Shaping a minibinder against an ascorbate-specific EIIA protein

A protein surface that mixes oily side chains with charges and exposed backbone poses a chemical problem: a binder has to cover the nonpolar parts without leaving polar groups stranded away from water. The site here, on the EIIA component of the ascorbate-specific PTS system from Eubacteriales, presented such a mixture across its helices and loops.

Target sequence: MLFKDIVDAKRCAFFNDAADWRDAIRKSCIPLKKTGCATADYEERIIQCVEEFGPYIVIVPGLAIPHSTKGSPGVTQTAIAFTKFEKPVSFDPADREKDATLFFTLAAVDDEKHLENMRQLFTILSDGQILEQLSHVKSEDDLLELDKALSRMPFV

Starting minibinder, 88 residues: GLSKRFKKFILEKIEKSGKMTAKELKEELEEIIEFLKENGMYDLADEGQELKDYMPDKISKENIAIAFKLILSYILPEAGHELRKREQ

This is the structural model for those sequences.
Amino acid sequence: MLFKDIVDAKRCAFFNDAADWRDAIRKSCIPLKKTGCATADYEERIIQCVEEFGPYIVIVPGLAIPHSTKGSPGVTQTAIAFTKFEKPVSFDPADREKDATLFFTLAAVDDEKHLENMRQLFTILSDGQILEQLSHVKSEDDLLELDKALSRMPFV
Amino acid sequence: GLSKRFKKFILEKIEKSGKMTAKELKEELEEIIEFLKENGMYDLADEGQELKDYMPDKISKENIAIAFKLILSYILPEAGHELRKREQ
Repeated sequence: MLFKDIVDAKRCAFFNDAADWRDAIRKSCIPLKKTGCATADYEERIIQCVEEFGPYIVIVPGLAIPHSTKGSPGVTQTAIAFTKFEKPVSFDPADREKDATLFFTLAAVDDEKHLENMRQLFTILSDGQILEQLSHVKSEDDLLELDKALSRMPFV
Repeated sequence: GLSKRFKKFILEKIEKSGKMTAKELKEELEEIIEFLKENGMYDLADEGQELKDYMPDKISKENIAIAFKLILSYILPEAGHELRKREQ
């Protein structure tokens, strides 16, 4: 359901690489900007947060969730976007566990949708098979196929 | 200051989460939520509690640790920014 919703909303993008982690965050915000959910002010706030607090957005090896504070300038809708890079993005050159190819960019205004998006992210993060399948996704069609597989999965 | 100590504390807990027991993870999260309340960050504490309450019944310690990291990743910039603002 999540990946079908993302594809239907046009909130996904696929890249070969990024110049650095700042470029990766900007690219990961493109689907939110394209669909009117956030402006460039939001990506700059996320970058500032990573500069201040470190790469807290890398939740598991290979996967980052770009986000910042609520009330950030430039967020107009609660939304989640998916971005994939074929080449790993390094957040810490001394720590390969802070590399990421999978980006779920989270934008939130204070509403019920953000809890549902967080719950769905937890499901993805807690299942190594889903993460493995995501590592092979190269297109919207691949995401739709994975969404079909998720519909057979009990919540855990 | 408090902001810097909070940042360091949260980042250390995220990093250590893979070595903590399920009980330790839940207790630490409860303490962090209480810290938010004691410092007047009630909306953030409520959000943290709601996310904690959506954690599934224990299936594995690994899943609890992932939820812990996700919740702390959400809390860190909000609380860190608020505490730093108070120091100015």

All structures and outcomes described here came from computational prediction, and none was measured in a laboratory. Each variant was made from the best design so far and compared with it.

The first variant combined E to Y at position 50, E to Q at position 78 and R to G at position 84, and predicted binding was unchanged. Binder Y50 stayed against target L115 and added a hydrogen bond to R119. Meanwhile, Q78 lost the hydrogen bond to the backbone of target K70, and G84 gave up a salt bridge with target E52. Gains and losses may have cancelled, and the starting design was retained.

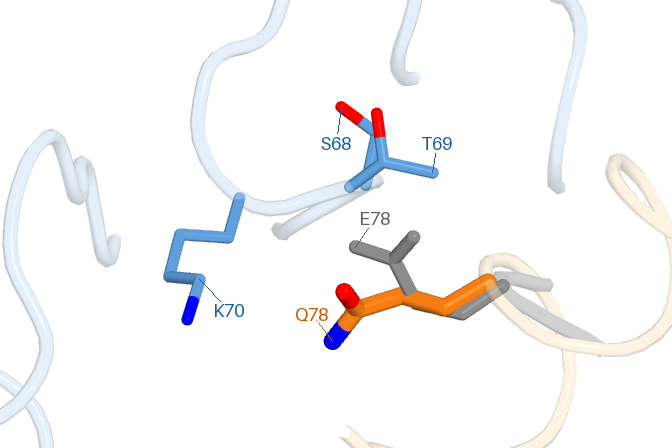
E to Q at position 78 near target S68, T69 and K70, with the old side chain gray, the new one orange and target residues blue. Throughout, dashed lines are the polar contacts of just the one model drawn; a bond that most other predictions lack is treated as absent in the text.

Changing K to Y at position 7, in the binder's first helix, was expected to hurt. Both side chains lay against target F53, but only lysine donated a hydrogen bond to the backbone of target E52. Losing that bond was a plausible cause, and the lysine stayed.

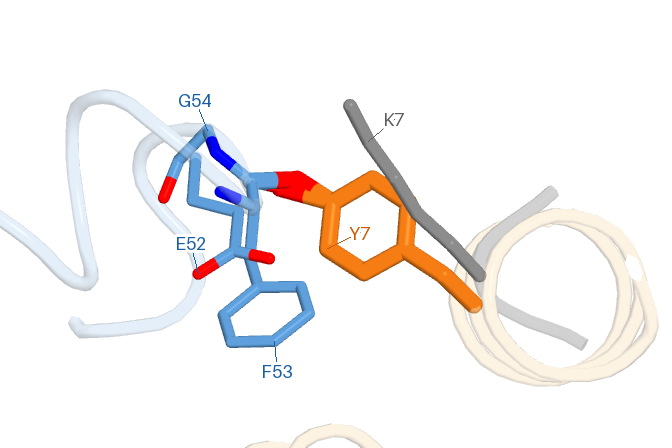
K to Y at position 7, with target E52, F53 and G54.

With Y to M at position 54, in the third helix, the binder was predicted to bind better. Tyrosine had rested on target L115 and R119, whereas methionine reached M118 and F122 while still touching R119. Its flexible, nonpolar chain probably fitted this oily helical face more closely than a rigid ring could. This became the best design so far.

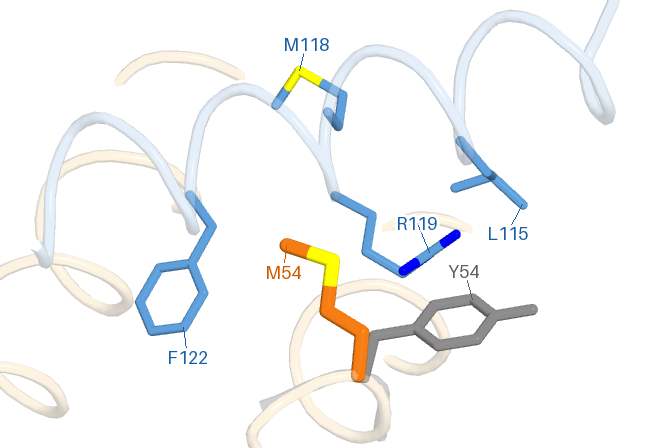
Y to M at position 54, with target L115, M118, R119 and F122.

Next came Y to E at position 74, in the fourth helix, which left predicted binding about the same. Glutamate preserved the hydrogen bond to target H114 and the contact with M118, and traded the ring's packing on H114 for a hydrogen bond to H67. An acid seemed acceptable beside these histidines, but the mutation was not kept.

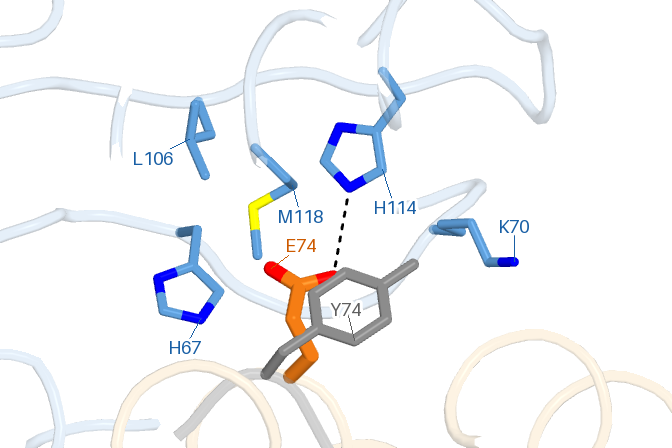
Y to E at position 74, with target H67, K70, L106, H114 and M118.

For K to M at position 69, the predicted effect was strongly negative. The binder's lysine had hydrogen-bonded to the backbone of I59 in a target loop, and methionine could only lean against that residue. Similar length apparently could not replace a hydrogen-bond donor, so the variant was dropped.

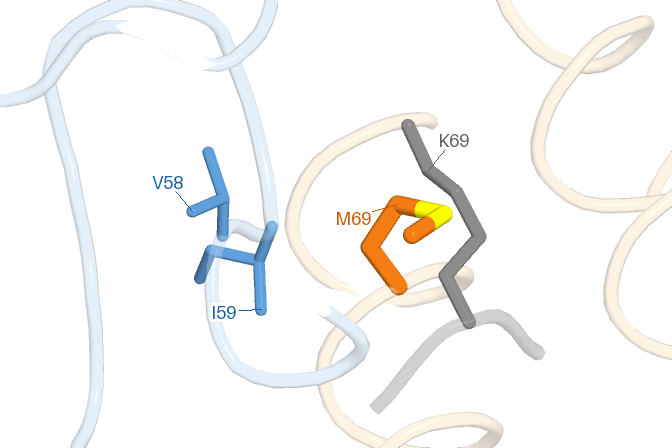
K to M at position 69, with target V58 and I59.

The variant with P to L at position 77 was expected to be a weaker binder. Leucine retained proline's contacts with target F53, Y56 and S68 and extended to C49 and H67. Elsewhere, binder L70 lost touch with target L125, so the bulkier residue may have shifted the fourth helix. Proline remained.

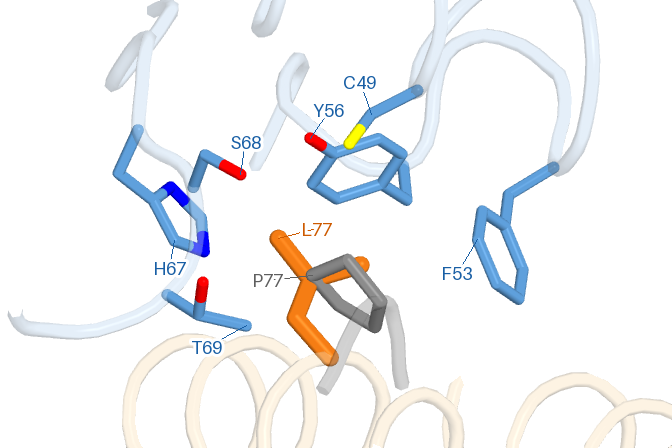
P to L at position 77, with target C49, F53, Y56, H67, S68 and T69.

Predicted binding was reduced by L to M at position 70. Leucine had sat on target M118, F122 and L125. Methionine reached I59, I65 and L121 as well, but let go of L125. The compact, branched leucine may have suited this hollow better, and it was retained.

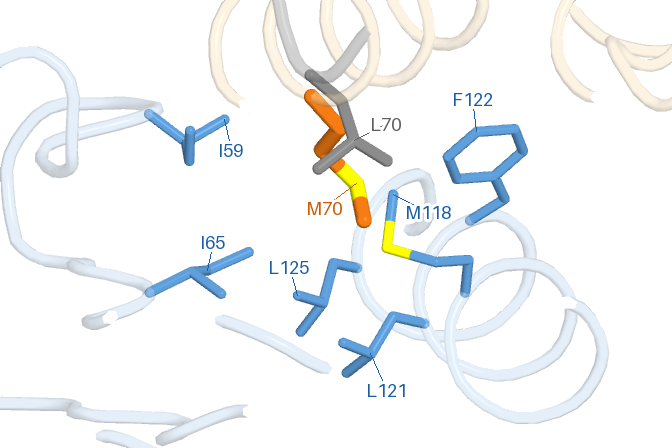
L to M at position 70, with target I59, I65, M118, L121, F122 and L125.

A variant carrying L to R at position 11, L to V at position 51 and L to M at position 76 was predicted to bind far worse. Binder R11 only grazed the target, as leucine had, and M76 still lay on target F53 and Y56. The shorter V51 no longer held target L115 and M118, and binder K7 lost its backbone hydrogen bond. Either loss could have mattered, but no single mutation could be blamed, and all three were discarded.

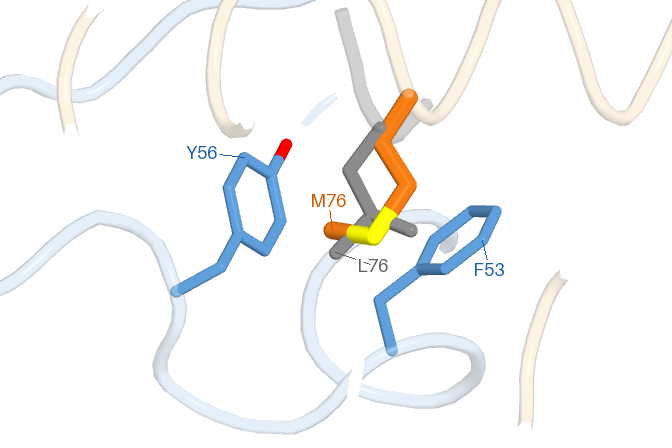
L to M at position 76, with target F53 and Y56.

Putting L to E at position 70 was expected to hurt. Glutamate touched the same target residues, M118, F122 and L125, but brought a charge into nonpolar surroundings. Stripping water from a carboxylate without supplying a partner is costly, which likely explained the result. Leucine stayed.

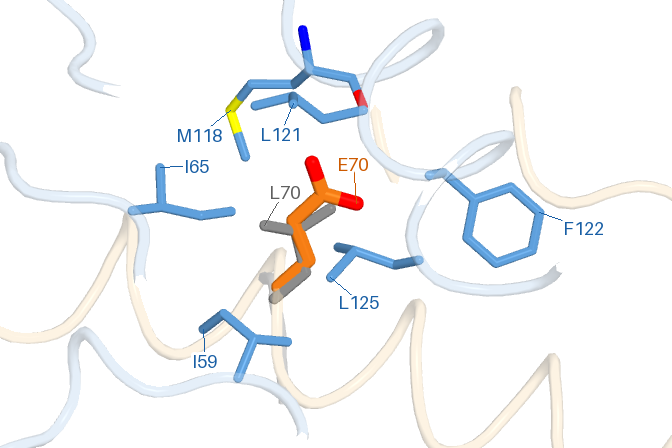
L to E at position 70, with target I59, I65, M118, L121, F122 and L125.

Combining A to I at position 67, K to R at position 69 and Y to D at position 74 improved predicted binding. Binder I67 offered target F122 more nonpolar surface than alanine had. R69 preserved the hydrogen bond to the backbone of target I59 and also packed against that residue, while D74 maintained the hydrogen bond to target H114 and the contact with M118. The credit could not be divided, and all three entered the best design so far.

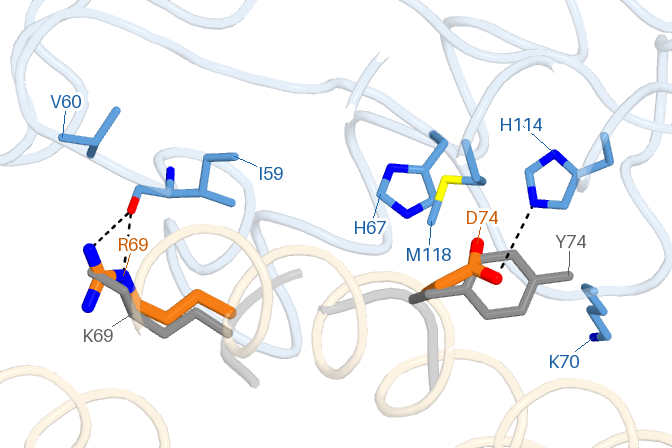
Y to D at position 74 and K to R at position 69, with target I59, V60, H67, K70, H114 and M118.

Together, I to M at position 67, L to Q at position 70 and P to E at position 77 had a strongly negative predicted effect. The original residues had covered nonpolar ground, including target F122, L125, F53 and Y56. The variant could not be placed on the target with confidence, so its contacts were unknown. Polar groups at positions 70 and 77 may have disrupted that packing, and none of the mutations was carried forward.

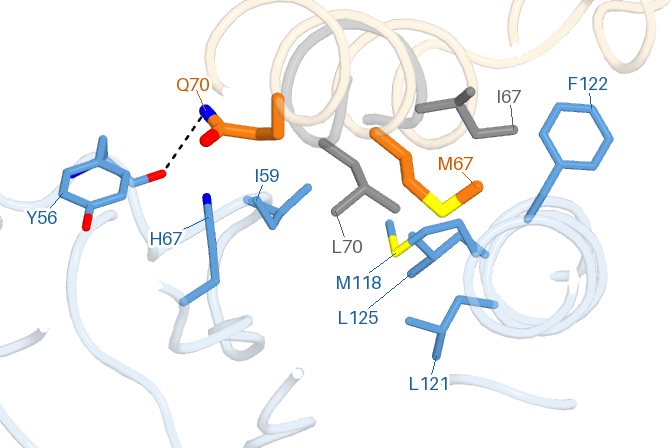
L to Q at position 70 and I to M at position 67, with target Y56, I59, H67, M118, L121, F122 and L125.

In a binder loop, I to V at position 59 made no appreciable difference to predicted binding. Both residues touched target S126, suggesting that the extra carbon contributed little. Isoleucine was left in place.

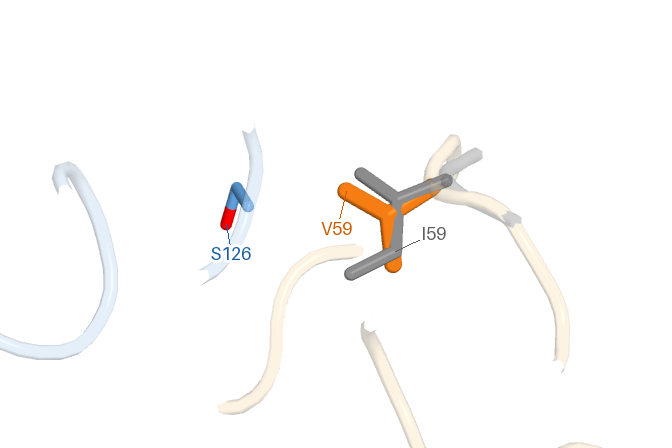
I to V at position 59, with target S126.

With E to R at position 78, the design was expected to be a much weaker binder. Arginine still touched target T69, but placed a positive charge close to target K70. Repulsion was the likely cause, consistent with the earlier tolerance of a variant containing neutral glutamine here. Glutamate was retained.

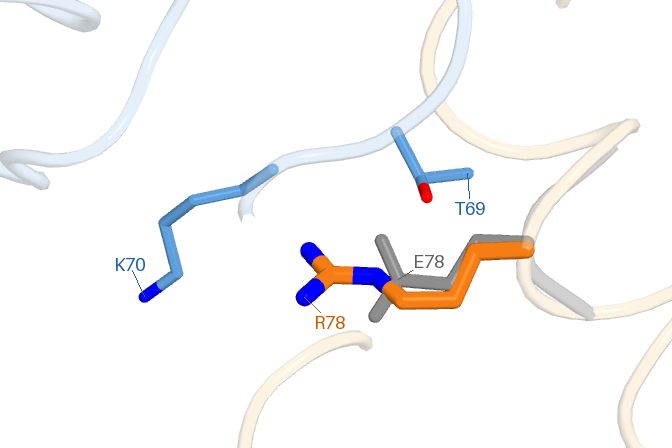
E to R at position 78, with target T69 and K70.

Predicted binding held steady after S to A at position 73. Alanine lost the serine side chain's hydrogen bond to target H67, but still packed on Y56 and bonded to H67 through its own backbone. The hydroxyl therefore seemed dispensable, though the best design so far kept its serine.

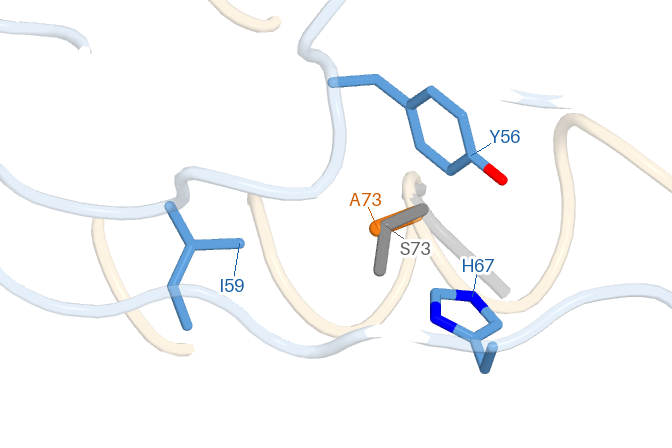
S to A at position 73, with target Y56, I59 and H67.

The mutation I to A at position 66 was expected to help. Isoleucine had touched target I59, V60 and L125, whereas alanine reached only L125. Elsewhere, binder N63 gained contact with target L125, and binder D74 formed a hydrogen bond to target H67. Removing bulk may have let the helix settle, although the contacts alone did not establish this. The variant became the best design so far.

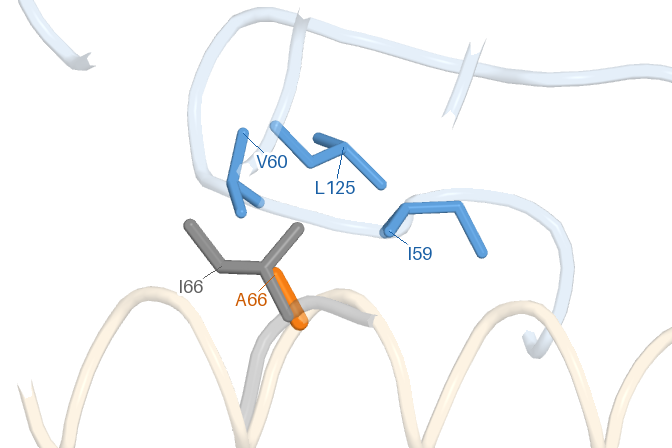
I to A at position 66, with target I59, V60 and L125.

After R to L at position 69, predicted binding was sharply reduced. Leucine packed against target I59 but could not replace arginine's hydrogen bond to its backbone. This echoed the methionine result and suggested that the loop needed a donor, so arginine stayed.

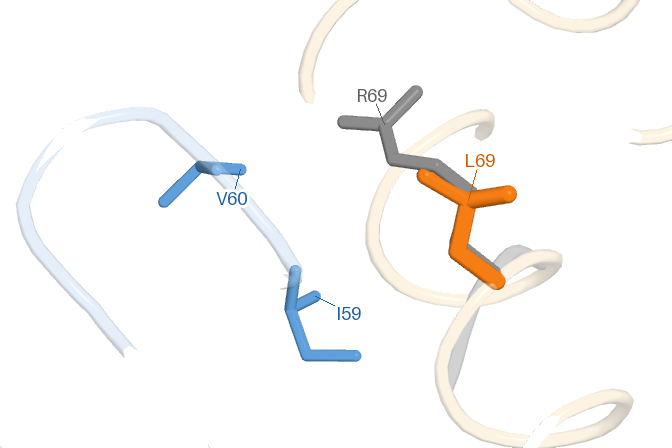
R to L at position 69, with target I59 and V60.

The best design overall carried Y to M at position 54, I to A at position 66, A to I at position 67, K to R at position 69 and Y to D at position 74. It was predicted to bind far better than the start, with a confidently modelled interface.

Final sequence: GLSKRFKKFILEKIEKSGKMTAKELKEELEEIIEFLKENGMYDLADEGQELKDMMPDKISKENIAAIFRLILSDILPEAGHELRKREQ

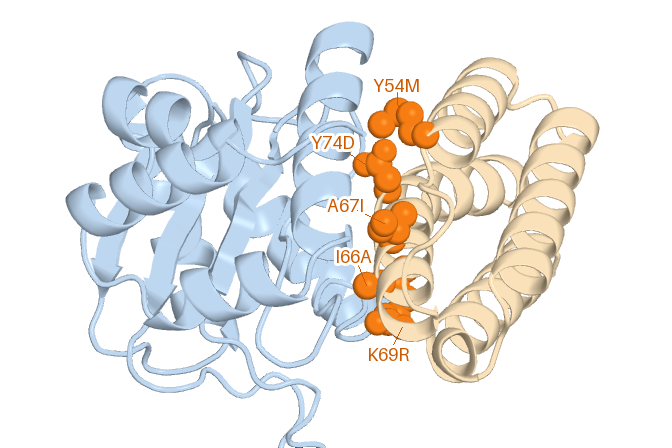
The final complex, with the target pale blue, the binder pale orange and side chains that differ from the start as orange spheres.

Overall, the predictions favored well-fitted nonpolar side chains over the target's L115, M118, F122 and L125. Leucine at binder position 70 and methionine at 54 had the clearest support, with L51 and I67 alongside them and a small alanine at 66. On the neighboring patch around target Y56, binder L76 supplied packing, and proline was preferred to leucine at 77.

Around that core, the predictions favored lysine or arginine at binder position 69 for the backbone of target I59, and lysine at 7 for the backbone of target E52. Position 74 accepted tyrosine or an acid that could hydrogen-bond to target H114, and position 73 accepted serine or alanine. The changes to avoid were a purely nonpolar residue at 69, a buried charge at 70, a positive charge at 78 beside target K70, and extra bulk at 66 or 77.